Variants of a minibinder against MepB

The target is the MepB protein from Bacteroidota, possibly a single domain of it: MTNSSKIFSEIQLLNNSIFKVCGIELENVETEKESQEYSAHNFELNKQKVKFRMAKITPTKTGQFVTIWKRNENGITEPHNVDDVFEFYLIVTRQAERFGVFIFDKTVLSENRILTSKKGEGKRGIRVYPNWSVTENKQAQKTQNWQTKYFVEIGNGIETDLNKVKKLLKIELEKN

The starting binder is: NDQVEEDEQEEAMFGIMLVILQKVGDVEAGVAEIKRRFRARGYNPQSDDFIEVLQRAVDEFEDAQRERAQQ

In silico complex, binder last:
Amino acid sequence: MTNSSKIFSEIQLLNNSIFKVCGIELENVETEKESQEYSAHNFELNKQKVKFRMAKITPTKTGQFVTIWKRNENGITEPHNVDDVFEFYLIVTRQAERFGVFIFDKTVLSENRILTSKKGEGKRGIRVYPNWSVTENKQAQKTQNWQTKYFVEIGNGIETDLNKVKKLLKIELEKN
Amino acid sequence: NDQVEEDEQEEAMFGIMLVILQKVGDVEAGVAEIKRRFRARGYNPQSDDFIEVLQRAVDEFEDAQRERAQQ
């Protein structure tokens, strides 16, 4: 029996498979009070603030759906803002034996109209397409094309691309 | 043209439904208002796609209401 059972299993999997291996310290894992249908957590990676979600498979569409909203001072849901305090949004996906993580920073989220900015309101939920999703309409393919640039598959006999992880998390870990 | 692609339509629907639920503040009344508004726009509230998005919005709203009640 291990104390690791106190940490949500997918976060523990990320920690064992990529964070520790990359020399990244995971700290202060806290469940968010809301969006628990998507396993919402906050934690820190080398003291950088991270928001975490697990996307869900839905019956009628390929890809997976995830919420990415916050509650404003009046108690109303709204999209995240470019000024919100976090460095990364990590969204894990699982389908059968396949598992992976999207690693988004604020720039990527803003460029794709997910965060609210002066240019317009962001989104409260999005669909994500891991590399194994079979997308057939042009919009889904376009979305998958940009999203998978930030996606790392883990396990299932696939060697994890740790260099990609380091680049996406903007880690200055020393290379040989 | 402001035509929304299929997956962008889902994302917009979810956001609208969640906002309506929050403004109405009651699941049954909110669902009725959502169905009324979307039916007027030509959506079929009995379609699997609509029901799936609606259920996600309701689930999210109810989760948020439980957390607010504990504050």

All structures and effects on binding here are computed rather than measured.

Q: I'm tempted to drop a binder candidate with arginine in place of Glu6, serine in place of Glu8, and glutamine in place of Glu52 and Glu67. Would I miss a better binder?

A: No, predicted binding falls sharply, so the starting design remains the incumbent, the best so far. The binder's Glu52 had rested against the target's Thr58 and Pro59 and hydrogen-bonded to Thr60. The candidate has no reliable pose, and no single mutation can be blamed.

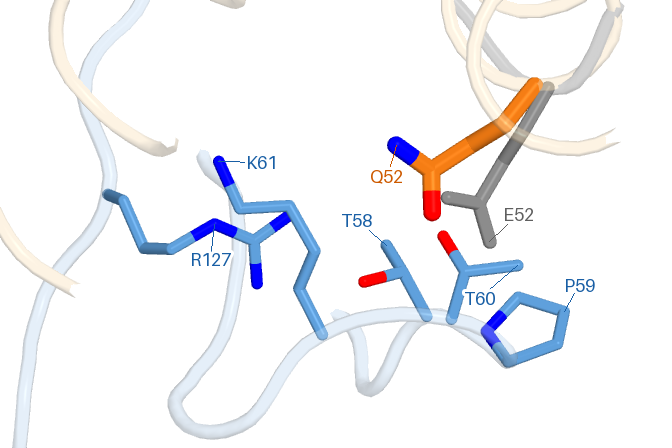
Glutamine (orange) in place of Glu52 (gray), overlaid on the earlier pose, near target Thr58, Pro59 and Thr60 (blue). The close-ups each come from a single predicted structure, whose polar contacts are dashed; some don't hold up in repeat predictions, and the text doesn't count them.

Q: If alanine in place of Glu67 were the only difference from the incumbent, would binding stay the same?

A: No, it is predicted to increase, making this the incumbent. Glutamate lay against the target's Lys33 and Glu34, whereas alanine touches only Lys33. Removing an acid beside Glu34 may ease repulsion.

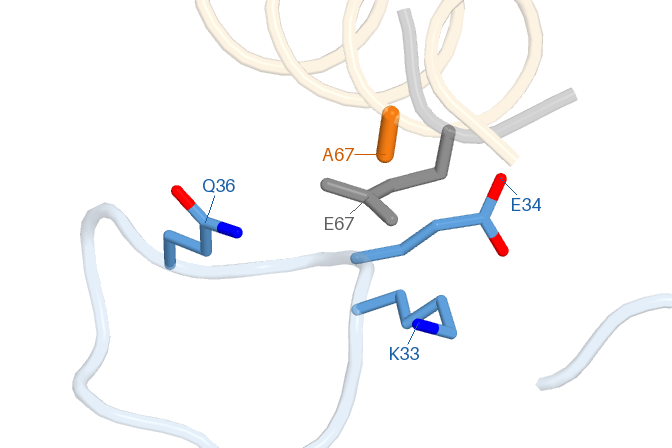
Alanine in place of Glu67, near target Lys33 and Glu34.

Q: Is a candidate with asparagine in place of Val4, phenylalanine in place of Glu11, and threonine in place of Leu18 and Gln22 better, worse or the same?

A: Far worse in the prediction, with no dependable pose. Phenylalanine cannot reproduce Glu11's salt bridge to the target's Lys123 or its hydrogen bond to the Arg127 backbone. Lost packing around target Thr77, which the binder's Leu18 and Gln22 both touched, may also matter.

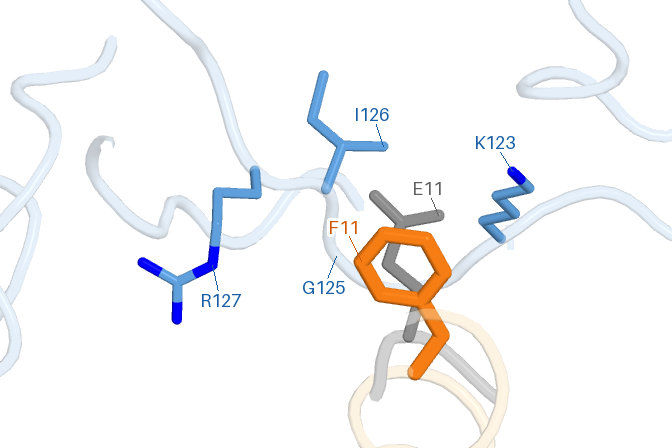
Phenylalanine in place of Glu11, near target Lys123 and Arg127.

Q: Tell me plainly, does combining serine in place of Asp7, lysine in place of Glu10, leucine in place of Phe14 and asparagine in place of Asp49 help or harm?

A: It greatly harms predicted binding and leaves the pose uncertain. Glu10 had paired with the target's Arg127, which would probably repel lysine, though that mutation is not tested alone.

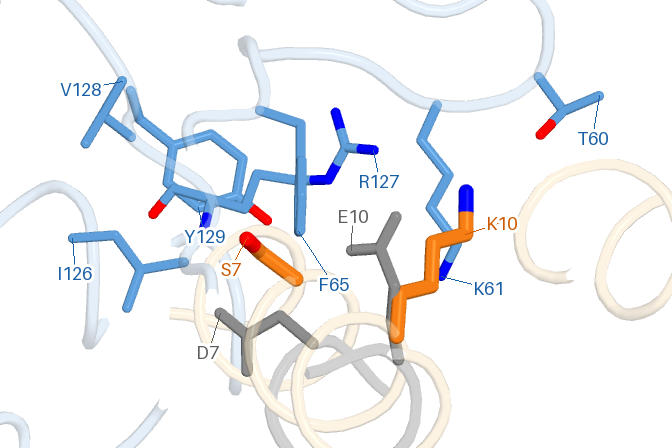
Serine and lysine in place of Asp7 and Glu10, overlaid on the earlier pose, near target Arg127 and Tyr129.

Q: Is binding impaired by leucine in place of Asp7?

A: Yes, severely, according to the prediction, which cannot place the binder reliably. Asp7's packing against the target's Gln139 hardly explains so large a loss, but this polar patch near Arg127 may favor a small acid.

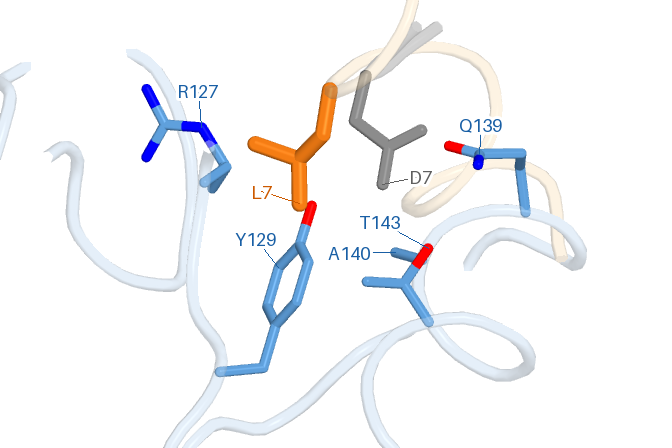
Leucine in place of Asp7, overlaid on the earlier pose, near target Tyr129 and Gln139.

Q: How does affinity change with histidine in place of Glu5, leucine in place of Glu11, glutamate in place of Leu18 and arginine in place of Gln22?

A: Predicted affinity drops steeply, and no trustworthy pose emerges. The binder again loses Glu11's acid, while a charge replaces the leucine that lay against the target's Trp69 and Thr77. Either could contribute.

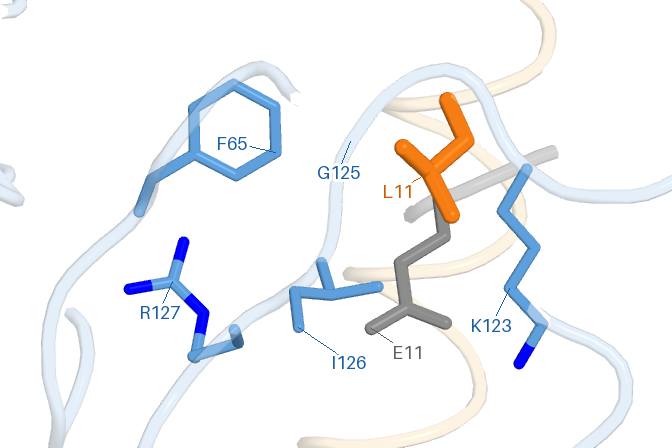
Leucine in place of Glu11, near target Lys123 and Ile126.

Q: Would I miss a better binder by skipping aspartate in place of Gly15?

A: No, modelled binding declines. Glycine only grazed the target's Arg124, while aspartate gains a salt bridge and a hydrogen bond to its backbone. However, the binder's Gln22 loses its hold on target Thr77, suggesting that making room for the side chain costs more than it returns.

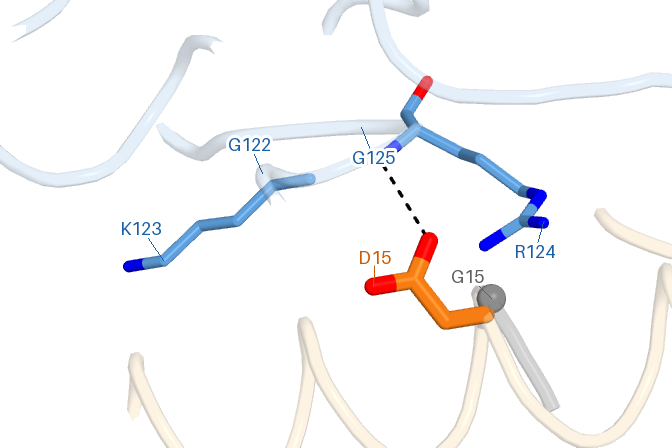
Aspartate in place of Gly15, near target Lys123 and Arg124.

Q: With tryptophan in place of Glu10, valine in place of Phe14, leucine in place of Asp48 and isoleucine in place of Glu60, would binding stay the same?

A: No, it is predicted to decrease greatly, with no settled pose. Among the possible causes, valine is much smaller than the ring that covered the target's Phe65, Thr67, Arg124 and Gly125. Isoleucine also cannot make Glu60's hydrogen bonds to target Ser35, Thr67 and Trp69.

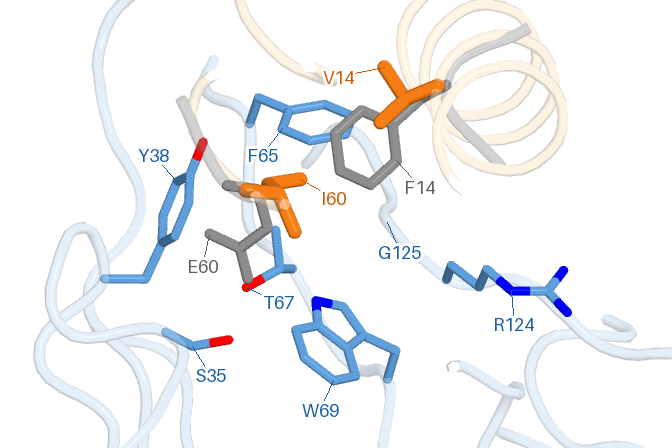
Isoleucine and valine in place of Glu60 and Phe14, overlaid on the earlier pose, near target Phe65, Thr67 and Trp69.

Q: Is binding better, worse or the same with glutamine in place of Val19 and Arg68, arginine in place of Asp63 and aspartate in place of Ala67?

A: Far worse, as computed, and the pose is unresolved. An acid returns beside the target's Glu34, and a polar group replaces the valine against its Arg124, but the effects cannot be separated.

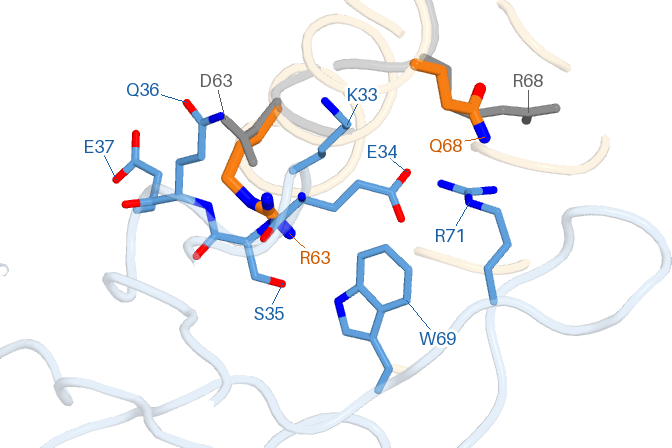
Arginine and glutamine in place of Asp63 and Arg68, overlaid on the earlier pose, near target Ser35, Gln36 and Arg71.

Q: Plainly, does aspartate in place of Glu10 help or harm?

A: It harms predicted binding, although the salt bridge to the target's Arg127 survives. The shorter side chain may shift the binder, whose Glu11 stops packing against target Lys123 and whose Asp59 approaches the like charge of target Glu37.

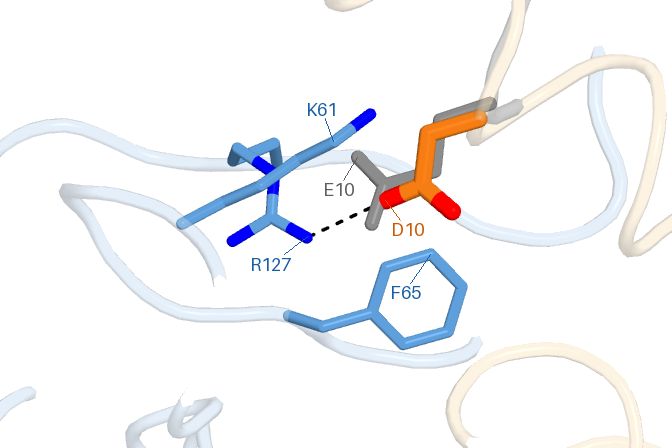
Aspartate in place of Glu10, near target Lys61 and Arg127.

Q: Is binding impaired by glutamate in place of Arg68?

A: No, it is predicted to be preserved, and the incumbent stays. A close approach of like charges becomes a salt bridge with the target's Arg71. The contacts do not explain why this brings no clear gain.

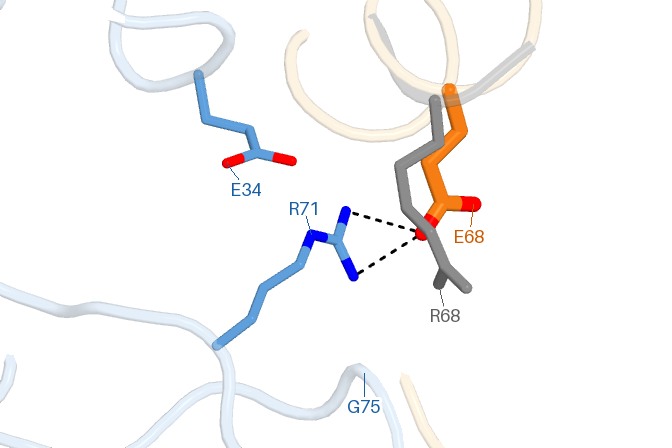
Glutamate in place of Arg68, near target Glu34 and Arg71.

Q: How does leucine in place of Arg56 change affinity?

A: It raises predicted affinity greatly, giving a new incumbent. Arginine touched the target's Phe65 but sat close to its positive Arg127. Leucine meets both Phe65 and Thr58, probably supplying nonpolar packing without the repulsion.

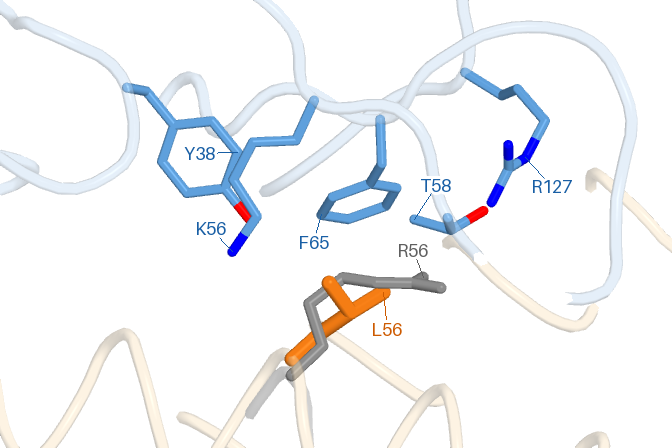
Leucine in place of Arg56, near target Thr58, Phe65 and Arg127.

Q: Would I miss a better binder by dropping the candidate with phenylalanine in place of Glu5, aspartate in place of Glu6, lysine in place of Asp48 and isoleucine in place of Ala64?

A: Yes, it is predicted to bind better and becomes the incumbent. Ile64 keeps alanine's contact with the target's Glu34 and also reaches Trp69. The binder's Phe5 backbone and Asp7 side chain engage target Lys61, Asp6 meets target Gln139, and Lys48 remains peripheral. No mutation can be credited alone.

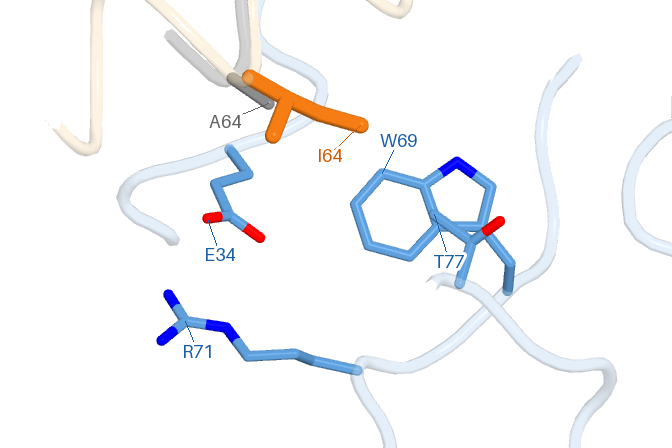
Isoleucine in place of Ala64, near target Glu34 and Trp69.

Q: If alanine in place of Asp63 were the only difference, would binding stay the same?

A: Yes, roughly, in the prediction, so the incumbent stands. Hydrogen bonds to the target's Ser35 and Gln36 backbone disappear. Perhaps in compensation, alanine touches target Glu37, which also forms a salt bridge with the binder's Arg66.

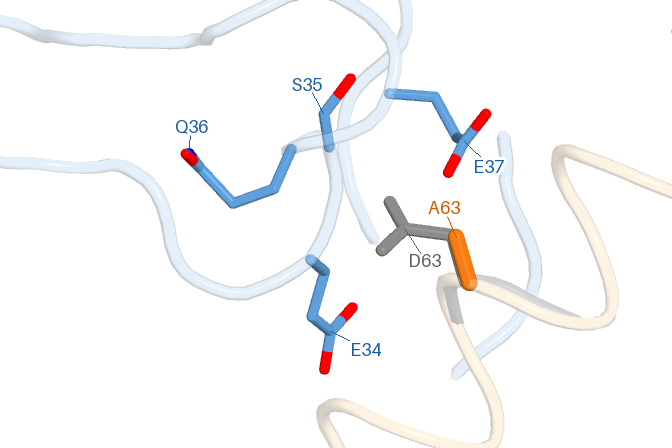
Alanine in place of Asp63, near target Ser35, Gln36 and Glu37.

Q: Is serine in place of Asp63 better, worse or the same?

A: About the same in modelled binding, and Asp63 is retained. Serine makes the same exchange of contacts as alanine, so its hydroxyl appears to add little.

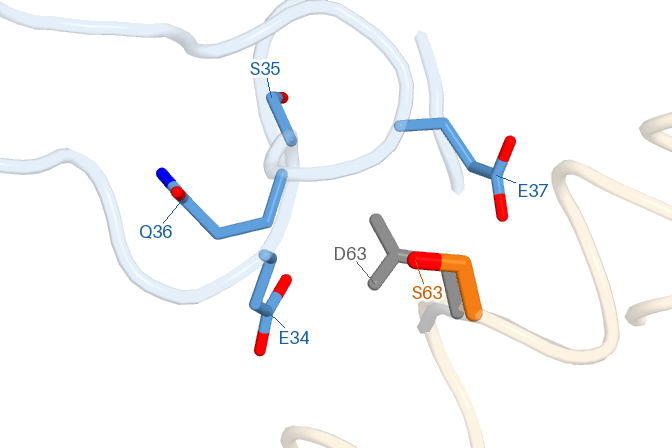
Serine in place of Asp63, near target Ser35, Gln36 and Glu37.

Q: Does it help or harm to put leucine in place of Asp6 and Glu8, aspartate in place of Glu10 and valine in place of Ile64?

A: It badly harms predicted binding. Neither leucine holds a steady contact, and the salt bridge from Glu8 to the target's Lys123 is gone. Binder positions 7 and 10 lose their bridges to target Lys61, and valine no longer reaches target Glu34. These losses probably add up.

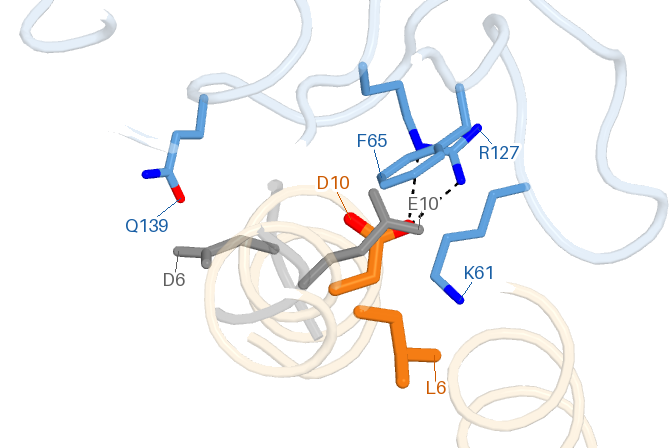
Aspartate and leucine in place of Glu10 and Asp6, near target Lys61, Arg127 and Gln139.

Q: How does affinity change with aspartate in place of Phe5, methionine in place of Glu11, proline in place of Phe14 and tyrosine in place of Gln71?

A: It is expected to fall sharply, and no credible pose is found. The binder gives up an acid paired with the target's Lys123 and the ring against its Phe65. Proline may also distort the first helix, though each mutation's share is unknown.

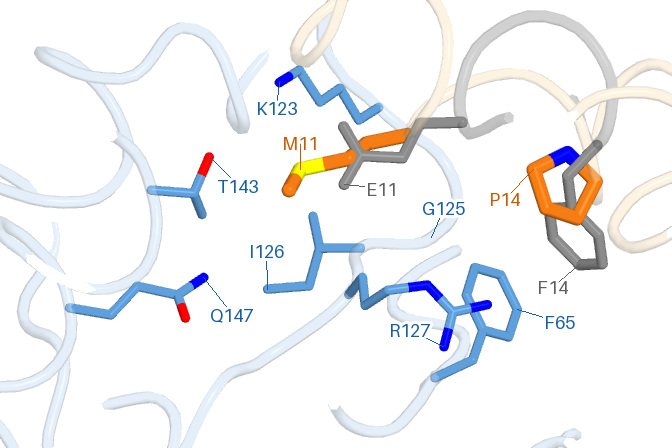
Methionine and proline in place of Glu11 and Phe14, near target Phe65, Lys123 and Arg127.

The best design overall, predicted to bind far better than the start, carries Phe5, Asp6, Lys48, Leu56, Ile64 and Ala67: NDQVFDDEQEEAMFGIMLVILQKVGDVEAGVAEIKRRFRARGYNPQSKDFIEVLQLAVDEFEDIQRARAQQ

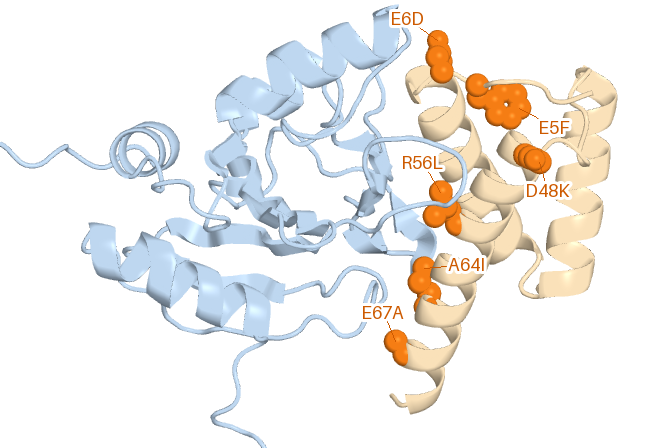
The final complex, with the target pale blue, the binder pale orange and side chains that differ from the start as orange spheres.

The predictions favor acids on the binder's first helix, facing the target's Lys61, Lys123 and Arg127. Single mutations support aspartate at binder position 7 and the longer glutamate at 10, as well as glycine over aspartate at 15. The binder's acidic Glu11, aromatic Phe14, nonpolar Leu18 and hydrogen-bonding Gln22, Glu52 and Glu60 also appear to carry the interface, although they change only in groups.

On the third helix, the predictions favor leucine at 56 against target Phe65, alanine at 67 and, less certainly, isoleucine at 64 against target Trp69. Position 63 tolerates alanine or serine, and 68 tolerates glutamate. They disfavor a positive charge at 56, an acid at 67 and stripping the first helix of its target-facing acids.